# Designing an antibody Fv against mitochondrial protein Mmf1

The target is mitochondrial protein Mmf1: MLKSSSRLLSLYHFSPLSRLVTSSPRFSAQYTISRTYQARFHRQSVNMSGMTPIFAKDACPPAGPYSQAIRANGQLFVSGQIPADATGNLVEGNIGEKTQVCCNNIKAILDAAGSSVDKVVKVNVFITDMANFAEMNATYEKFFTHKPARSCVAVAQLPKGVPVEIECIALE

The starting Fv, numbered sequentially along each chain, is: VH: QITLKESGPTLVKPTQTLTLTCTFSGFSSDEYGVIISWIRQPPGKALEWLALITWSDKEYNNPSLKSRLTVTKDTSKNQVVLTMTNMDPVDTATYYCARSLIFKPFEYWGQGTLVTVSS VL: DIQMTQSPSSLSTSVGDRVTITCRASQGLVFDLAWYQQKPGKAPKLLIYEASDLQSGVASRFSGSGSGTDFTFTISSLQPEDVATYFCQQYQKLPRTFGQGTKLEIK

Modelled complex:
């Protein structure tokens, strides 16, 4: 496997977060009133590009140059969630427990966006071994009871060596 | 320019509680994805990671220290505070605070403060 | 917890020599392995992240390689200012853990 793929992942230590922090003193000043900032931005998010990032304090923060979700075109595009909590702690346990943490992160992100799990229309599930499919699916079906469209595929590797990652698209 | 500096007592008696303050500048601890960690290094020994506090006030403490640690954050003062209870001579170390992004190595370190635990 | 084991614990070599330090993780890592340099009385300085990526402002004689459980740190041509202790660190899983360090000296 070529290390060049990991270089693309590593580019986020050049991360837009650093540039946003250092290049936007006015945003930093507004950030010091963060409790007001969070309430106002969260409820009045209008972005000149037609895209609004979602910030969910109870989900795992982004591990790279991406948002937890983007609101656009009446939809929420939720980034892939790994089985890590809001502190970045990777959950110990079986695939079912890890799938549950991915689902918990998705719920926290949808809640922060003012949406809900029952508004999810598309799910992509990435696992590293199809032998885990049945156990993953047992947890999945209890969470996505409205049966949104889904793809589940096996991949060679996922971030942090996790065995499962889940992304979704939801209506706002 | 991002900087961090540790402050607090340099001598603590066994059983006392240690309180250290990390004062920083050049960033806000509420910036998305920012983490402040506490790390210590006993003289001549390996670094040991102690705890973190996130931009959203979530705390994780090293389980090996059995809940002796509390980390709190005051964004308005640009400060993060470590409290460590029931100090023992084996806790003698240089204590550092460090800034990173979540899932990233420690890019910025304070200069460290030596805490000696004796008599 | 992921245990990090470094080898050797110390080494003494000559200016211009190639230096190699190894680090073994008790569990496989994907990319989240860093190398730090620490000079006496100073805080650690990040040199290498993601196992092989050079931190900005770090000299090109420093490099890292490896994957899974076995990682290597290399100084291609030792300079006098490279006298320090070097540590590996995993940041894949909490708690973050460090190798015990390798003390590098010039003979």
């Amino acid at each position: 496997m070529l290390k060049s793929s990991s270089r693309l992942l590593s580019l986020y230590h050049f991360s837009p977060l650093s540039r946003l922090v250092t290049s936007s003193p006015r945003f930093s000043a507004q950030y010091t009133i963060s409790r007001t900032y969070q309430a106002r931005f969260h409820r009045q998010s209008v972005n000149m590009s037609g895209m609004t990032p979602i910030f969910a304090k109870d989900a795992c923060p982004p591990a790279g140059p991406y948002s937890q979700a983007i609101r656009a075109n009446g939809q929420l595009f939720v980034s892939g969630q790994i089985p890590a909590d809001a502190t970045g702690n990777l959950v110990e346990g079986n695939i079912g427990e890890k799938t549950q943490v991915c689902c918990n992160n998705i719920k926290a992100i949808l809640d922060a966006a003012g949406s809900s799990v029952d508004k999810v229309v598309k799910v992509n599930v990435f696992i590293t071994d199809m032998a885990n499919f049945a156990e993953m699916n047992a947890t999945y079906e209890k969470f996505f009871t409205h049966k949104p469209a889904r793809s589940c595929v096996a991949v060679a590797q996922l971030p942090k060596g996790v065995p499962v990652e889940i992304e979704c698209i939801a209506l706002e | 320019q991002i900087t961090l500096k540790e402050s607090g007592p340099t001598l603590v008696k066994p059983t006392q509680t240690l309180t250290l303050t990390c004062t920083f500048s050049g960033f806000s601890s509420d910036e998305y994805g920012v983490i402040i960690s506490w790390i210590r290094q006993p003289p001549g020994k390996a670094l040991e990671w102690l705890a973190l506090i996130t931009w959203s006030d979530k705390e994780y403490n090293n389980p090996s220290l059995k809940s002796r640690l509390t980390v709190t954050k005051d964004t308005s003062k640009n400060q993060v505070v470590l409290t460590m209870t029931n100090m023992d001579p084996v806790d003698t170390a240089t204590y550092y605070c460090a800034r990173s992004l979540i899932f990233k190595p420690f890019e910025y370190w304070g200069q460290g403060t030596l805490v000696t635990v004796s008599s | 917890d992921i245990q990090m084991t470094q080898s050797p614990s110390s080494l003494s070599t000559s200016v211009g020599d190639r230096v190699t330090i190894t680090c073994r993780a008790s569990q496989g890592l994907v990319f989240d392995l860093a190398w730090y340099q620490q000079k006496p009385g100073k805080a650690p300085k990040l040199l290498i992240y993601e196992a092989s990526d050079l931190q900005s402002g770090v000299a090109s004689r420093f490099s890292g390689s490896g994957s899974g459980t076995d990682f290597t740190f290399t100084i291609s041509s030792l300079q006098p200012e490279d006298v320090a202790t070097y540590f590996c660190q995993q940041y894949q899983k909490l708690p973050r853990t460090f190798g015990q360090g390798t003390k590098l000296e010039i003979k």

Every verdict on binding comes from a prediction of the interface, so structures and outcomes alike are computed, not measured.

## VH lysine 58 to phenylalanine; VL aspartate 32 to tyrosine and aspartate 53 to glycine

Does this mutant hold the target more tightly? Seemingly not; its predicted grip loosens sharply. It gives up salt bridges from VH Lys58 to target Asp58 and from VL Asp32 to target Lys160, while VL Asp53 has no steady contact to lose. The missing charge pairs are a plausible cause, but the mutant cannot be placed reliably on the target.

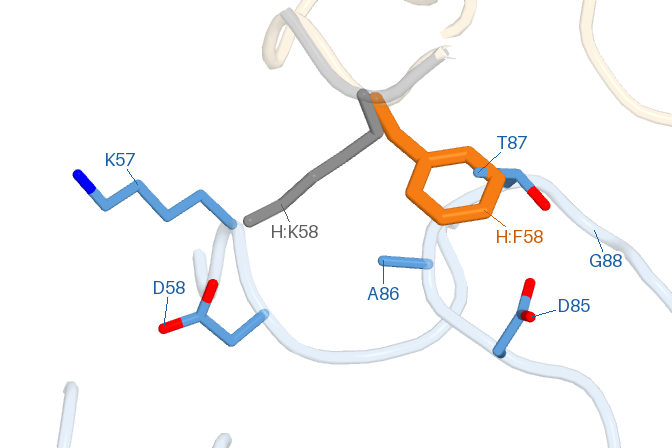
VH lysine 58 to phenylalanine, overlaid on the earlier pose near target Asp58 and Ala86, with the old side chain gray, the new orange and target residues blue. The close-ups each come from a single predicted structure, whose polar contacts are dashed; the text goes by what most predictions agree on, which may be fewer bonds.

## VH tyrosine 60 to aspartate and phenylalanine 103 to methionine

If we swap these in, does the predicted hold change? Yes, it weakens greatly. VH Tyr60 rests against target Thr87 and Asn89; aspartate hydrogen-bonds to Thr87 but sits near target Asp85, which probably repels it. VH Met103 keeps the ring's contacts with target Ala63, Gly88 and Lys160 but loses Cys60. Either mutation could be responsible.

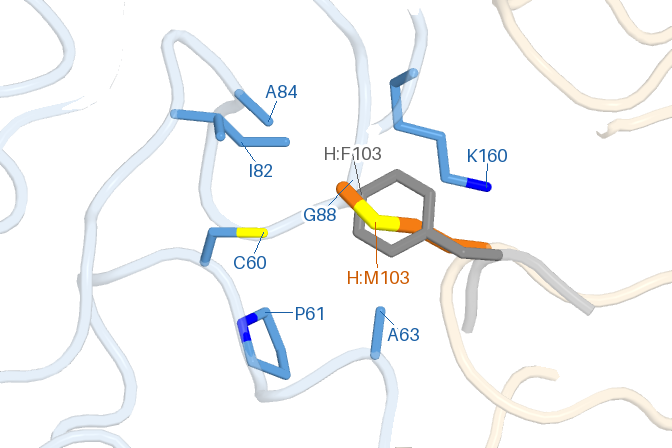
VH phenylalanine 103 to methionine, among target Cys60, Ala63, Gly88 and Lys160.

## VH tyrosine 32 to aspartate; VL tyrosine 49 to serine and serine 52 to glutamate

In which direction do these mutations push predicted binding? Steeply downward. VH Tyr32 lies against target Phe55 and Pro62 and hydrogen-bonds to Gln68. Aspartate keeps none of this, and the binder shifts. Neither VL position touches the target steadily, before or after, although changing framework Tyr49 might disturb the loops indirectly.

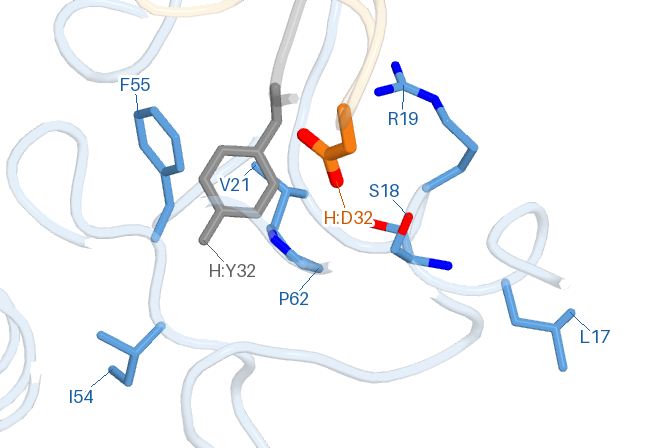
VH tyrosine 32 to aspartate, with target Phe55 and Pro62.

## VH tryptophan 55 to phenylalanine and tyrosine 60 to lysine; VL aspartate 53 to threonine

Does this combination grip more tightly? Seemingly not; its modelled grip loosens. The smaller ring at VH 55 trades target Lys57 for Phe55 and Pro61, and VH Lys60 gains a salt bridge to target Asp85. VL 53 stays out of contact. As the binder moves, hydrogen bonds from VH Tyr32 and VL Gln92 to the target break, perhaps outweighing the new charge pair.

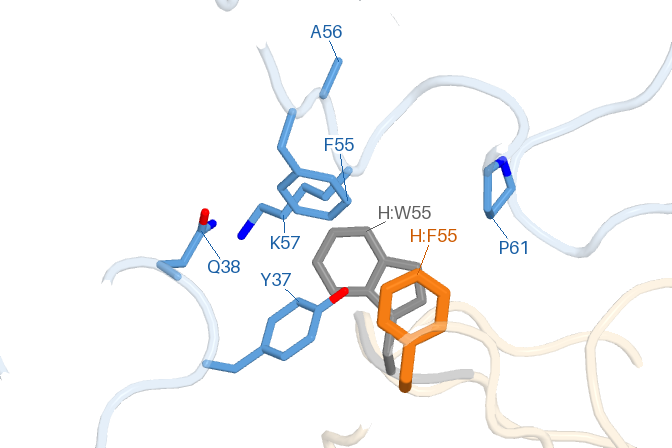
VH tryptophan 55 to phenylalanine, beside target Phe55, Lys57 and Pro61.

## VH serine 56 to valine; VL glutamine 92 to leucine

With this pair swapped in, does the binder hold on differently? Yes, it is predicted to hold better. VH Val56 keeps serine's contact with target Lys57 and adds Phe55. VL Leu92 gives up a hydrogen bond to the backbone of target Lys160 but still leans on that residue and also reaches Leu90. In the shifted pose, VH Trp55 settles against target Phe55 and Pro61.

Both mutations put nonpolar side chains beside nonpolar target residues, which probably helps, and both are carried forward.

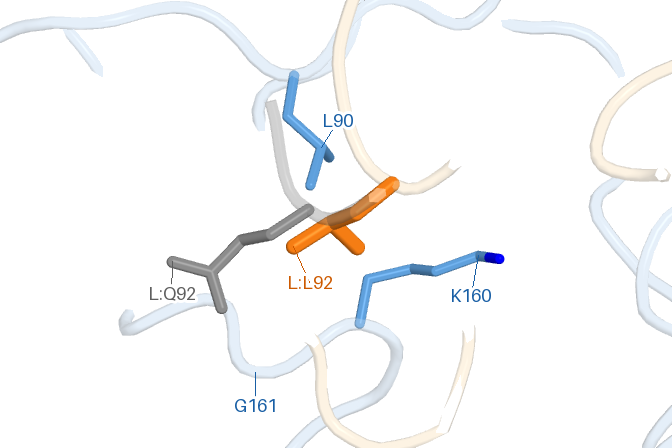
VL glutamine 92 to leucine, beside target Leu90, Lys160 and Gly161.

## VH tyrosine 32 to glutamate; VL leucine 94 to glutamine

Which way do these mutations move predicted binding? Upward. VL Gln94 keeps leucine's packing and backbone hydrogen bond with target Asn89, and adds hydrogen bonds to the backbone and side chain of Thr87. VH Glu32 loses tyrosine's contacts with target Ile33, Phe55 and Pro62. An amide that suits a polar loop seems the likelier source of the gain, though neither mutation is tested alone. Both join the best design so far.

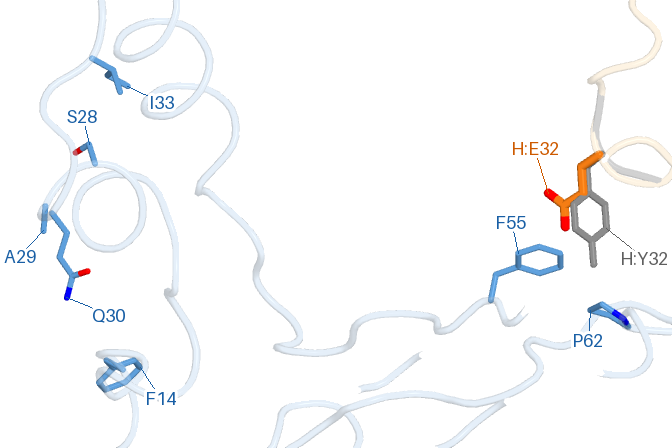
VH tyrosine 32 to glutamate, with target Ile33, Phe55 and Pro62.

## VH phenylalanine 103 to lysine; VL lysine 93 to glutamate

Does this mutant cling more tightly? Seemingly not; its predicted grip is far looser, and no reliable pose emerges. VH Phe103 nestles among target Cys60, Pro62, Ala63, Gly88 and Lys160, where a positive charge is probably unwelcome. VL Lys93 forms a salt bridge with target Glu92, so glutamate could turn attraction into repulsion.

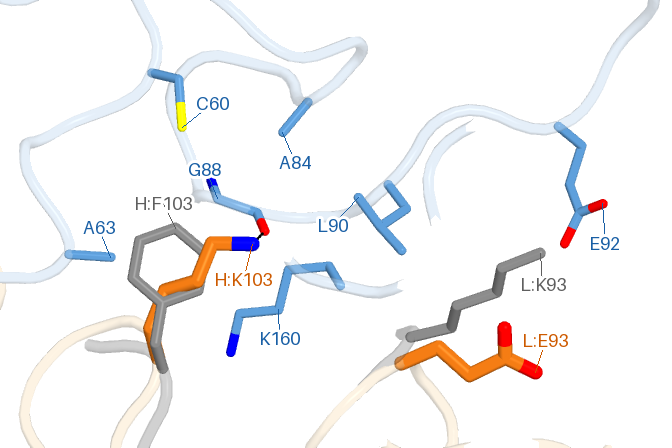
VH phenylalanine 103 to lysine and VL lysine 93 to glutamate, with target Cys60, Ala63, Glu92 and Lys160.

## VL lysine 93 to arginine and glutamine 94 to lysine

If we make these swaps, does the modelled hold change? Yes, much of it is lost. VL Arg93 keeps the salt bridge to target Glu92 but approaches the like-charged Lys98. VL Lys94 pairs with target Asp85 yet forfeits glutamine's hydrogen bonds to Thr87 and Asn89. Losing these bonds as the binder shifts may be the main cost.

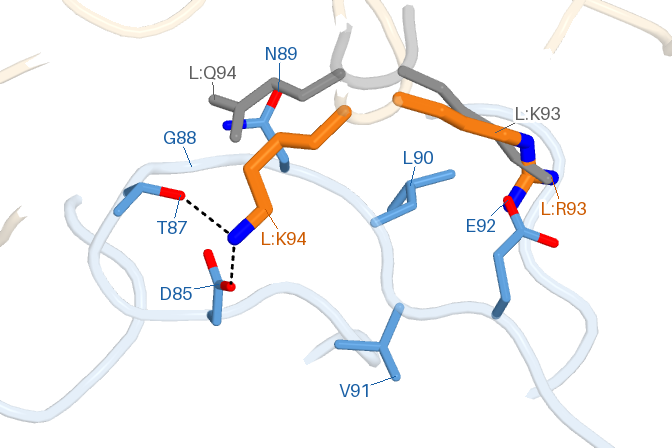
VL lysine 93 to arginine and glutamine 94 to lysine, near target Asp85, Thr87, Asn89 and Glu92.

## VH valine 56 to methionine; VL leucine 92 to aspartate and lysine 93 to phenylalanine

Where do these mutations send predicted binding? Far downward. Without a dependable pose, only the old contacts offer clues. VL Asp92 puts a charge where leucine meets target Leu90, VL Phe93 cannot form the salt bridge to target Glu92, and VH Met56 may fit less neatly than valine against target Phe55 and Lys57.

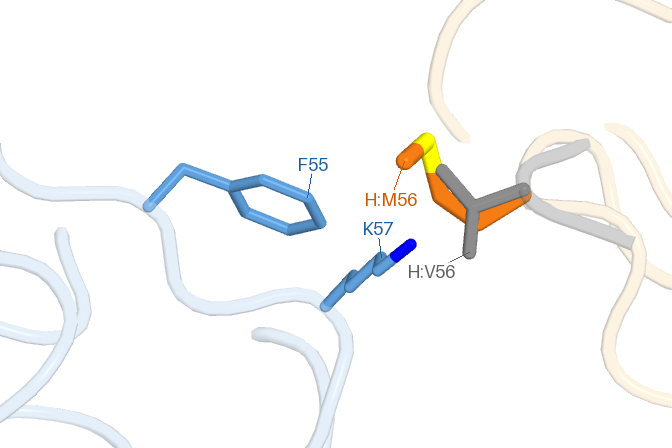
VH valine 56 to methionine, overlaid on the earlier pose beside target Phe55 and Lys57.

## VH tryptophan 55 to tyrosine, lysine 58 to valine and isoleucine 102 to histidine

Does this mutant hold more firmly? Seemingly not; its computed grip slackens greatly. VH Tyr55 keeps target Phe55 but loses Pro61. VH Val58 trades the salt bridge to target Asp58 for contact with Thr87, and VH His102 sets a polar ring against target Pro61 while also reaching Thr87. Both the lost charge pair and poorer nonpolar packing may contribute.

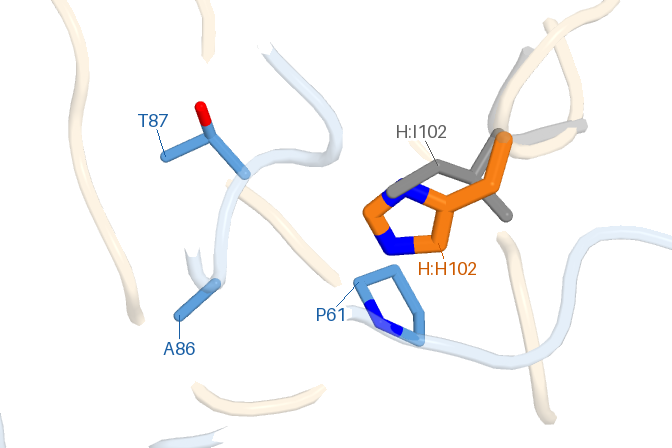
VH isoleucine 102 to histidine near target Pro61 and Thr87, with the earlier binder overlaid on the new pose.

## VH glutamate 59 to lysine and lysine 104 to glycine

If we introduce these, does the predicted hold differ? Not really; it is much as before. VH 59 only grazes target Thr87 with either charge, and VH 104 goes from no steady contact to brushing target His13 and Phe14. Both positions seem peripheral, although VL Gln94 loses its hydrogen bond to the side chain of target Thr87. Neither mutation is kept.

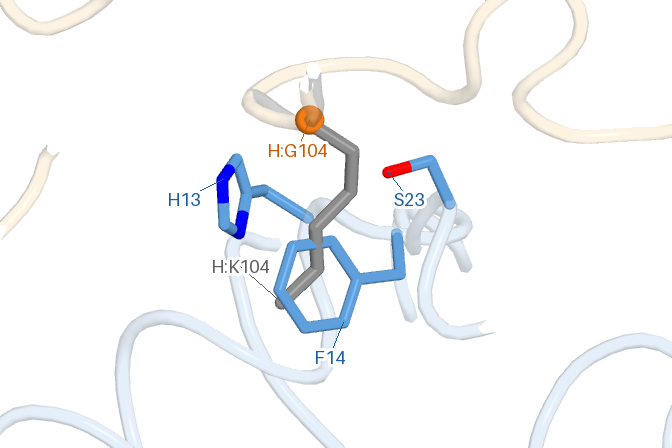
VH lysine 104 to glycine near target His13 and Phe14, with the earlier binder overlaid on the new pose.

## VH valine 56 to alanine; VL glutamine 94 to histidine

In which direction does this pair push predicted binding? Nowhere much; it stays put. VH Ala56 keeps target Lys57 but no longer reaches Phe55. VL His94 preserves the hydrogen bonds to target Asn89 and the Thr87 backbone, losing the bond to the Thr87 side chain. Histidine apparently does much of glutamine's job, but the best design so far stands.

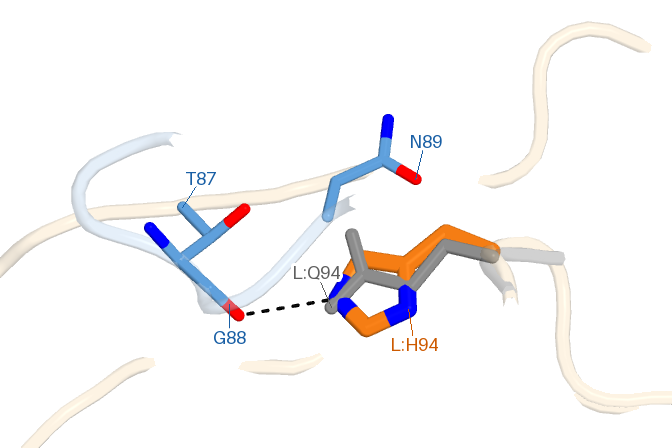
VL glutamine 94 to histidine, beside target Thr87, Gly88 and Asn89.

## VH glycine 33 to asparagine, isoleucine 36 to leucine and tyrosine 60 to alanine

Does this mutant hold on more tightly? Seemingly yes, according to the prediction. VH Ala60 touches target Thr87 as tyrosine does, so the ring appears dispensable. VH 33 and 36 make no steady target contact before or after. The contacts do not explain the gain, and all three mutations are carried forward together.

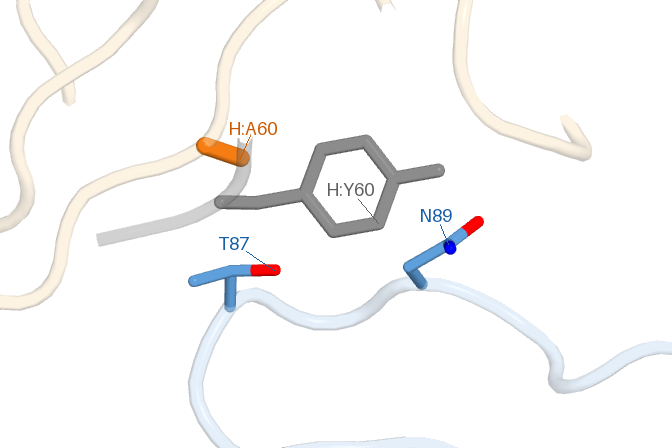
VH tyrosine 60 to alanine, near target Thr87 and Asn89.

## VH threonine 54 to glutamate and valine 56 to threonine

With these in place, does the binder hold differently? Yes, it is predicted to lose hold. VH Thr54 only skims target Ala86 and Thr87, whereas glutamate presses against Thr87 with no salt bridge. VH Thr56 keeps valine's contacts with target Phe55 and Lys57 but brings a hydroxyl. Shielding these polar groups from water may be costly, and the pose also shifts.

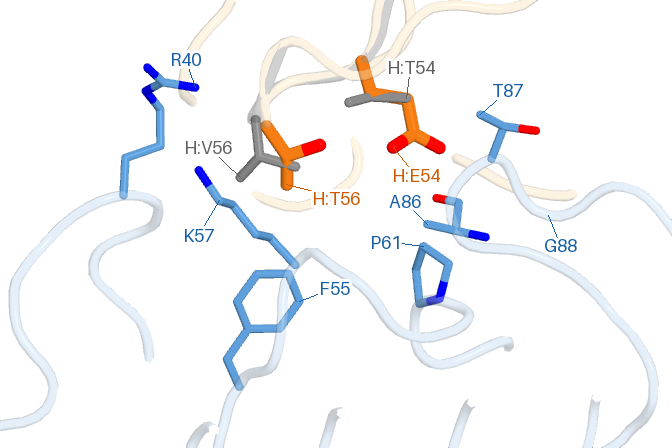
VH threonine 54 to glutamate and valine 56 to threonine near target Phe55, Lys57 and Thr87, with the earlier binder overlaid on the new pose.

## VH glutamate 59 to lysine; VL lysine 93 to arginine

Which way does this pair move predicted binding? Neither way appreciably. VH 59 still only brushes target Thr87. VL Arg93 exchanges the salt bridge with target Glu92 for hydrogen bonds to the Leu90 and Val91 backbones, while nearing the positive Lys98. Gains and losses may cancel, and neither mutation is kept.

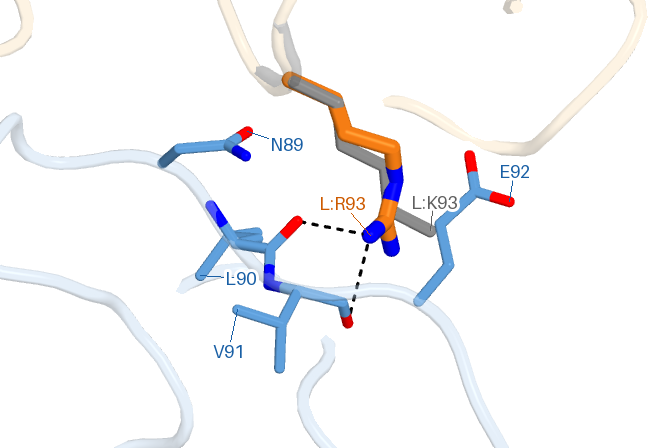
VL lysine 93 to arginine near target Leu90, Val91 and Glu92, with the earlier binder overlaid on the new pose.

## VH lysine 58 to tyrosine and isoleucine 102 to leucine; VL leucine 92 to tryptophan

Does this mutant grip more firmly? Seemingly not; its predicted grip is far weaker. VH Tyr58 replaces the salt bridge to target Asp58 with a hydrogen bond, while VH Leu102 still meets target Pro61. VL Trp92 adds contact with target Gly161, but its bulk may displace its neighbours: VL Lys93 leaves target Leu90, and VL Gln94 loses its bond to the backbone of target Thr87.

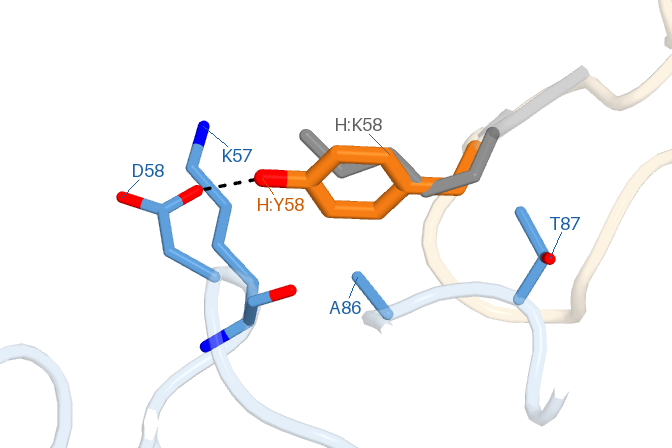
VH lysine 58 to tyrosine, beside target Lys57, Asp58 and Ala86.

## What Mmf1 wants from a binder

The best design overall carries VH Glu32, Asn33, Leu36, Val56 and Ala60 with VL Leu92 and Gln94. Its interface is confidently modelled, and it is predicted to bind far better than the start.

Its sequence is: VH: QITLKESGPTLVKPTQTLTLTCTFSGFSSDEENVILSWIRQPPGKALEWLALITWVDKEANNPSLKSRLTVTKDTSKNQVVLTMTNMDPVDTATYYCARSLIFKPFEYWGQGTLVTVSS VL: DIQMTQSPSSLSTSVGDRVTITCRASQGLVFDLAWYQQKPGKAPKLLIYEASDLQSGVASRFSGSGSGTDFTFTISSLQPEDVATYFCQQYLKQPRTFGQGTKLEIK

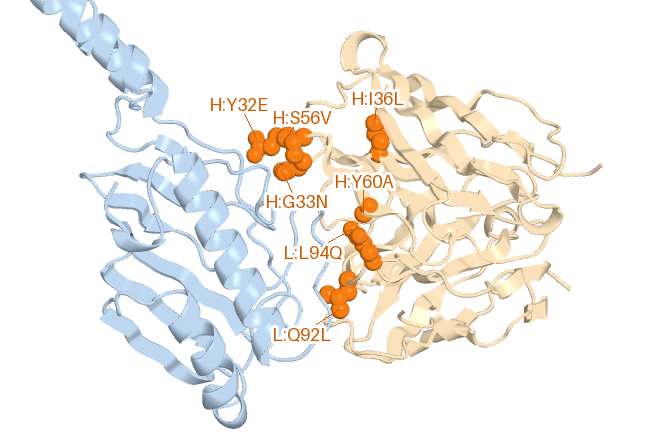
The final complex, with the target pale blue, the binder pale orange and side chains that differ from the start as orange spheres.

Because every mutant combines several mutations, preferences at single positions are inferences. The predictions favor nonpolar packing along the target loop from Phe55 to Ala63: aromatic rings at VH 55 and 103, a small hydrophobic side chain at VH 56 and isoleucine at VH 102. They likewise favor VL Leu92 against target Leu90.

Around this packing, they favor salt bridges from VH Lys58, VL Asp32 and VL Lys93 to target Asp58, Lys160 and Glu92, respectively, though arginine can serve at VL 93. Target Thr87 and Asn89 suit a neutral hydrogen-bonding residue at VL 94, such as glutamine or histidine, and alanine suffices at VH 60.

The predictions disfavor removing those paired charges, or placing new ones at VH 54, 60 or 103 or VL 92 or 94, even where a fresh salt bridge to target Asp85 forms.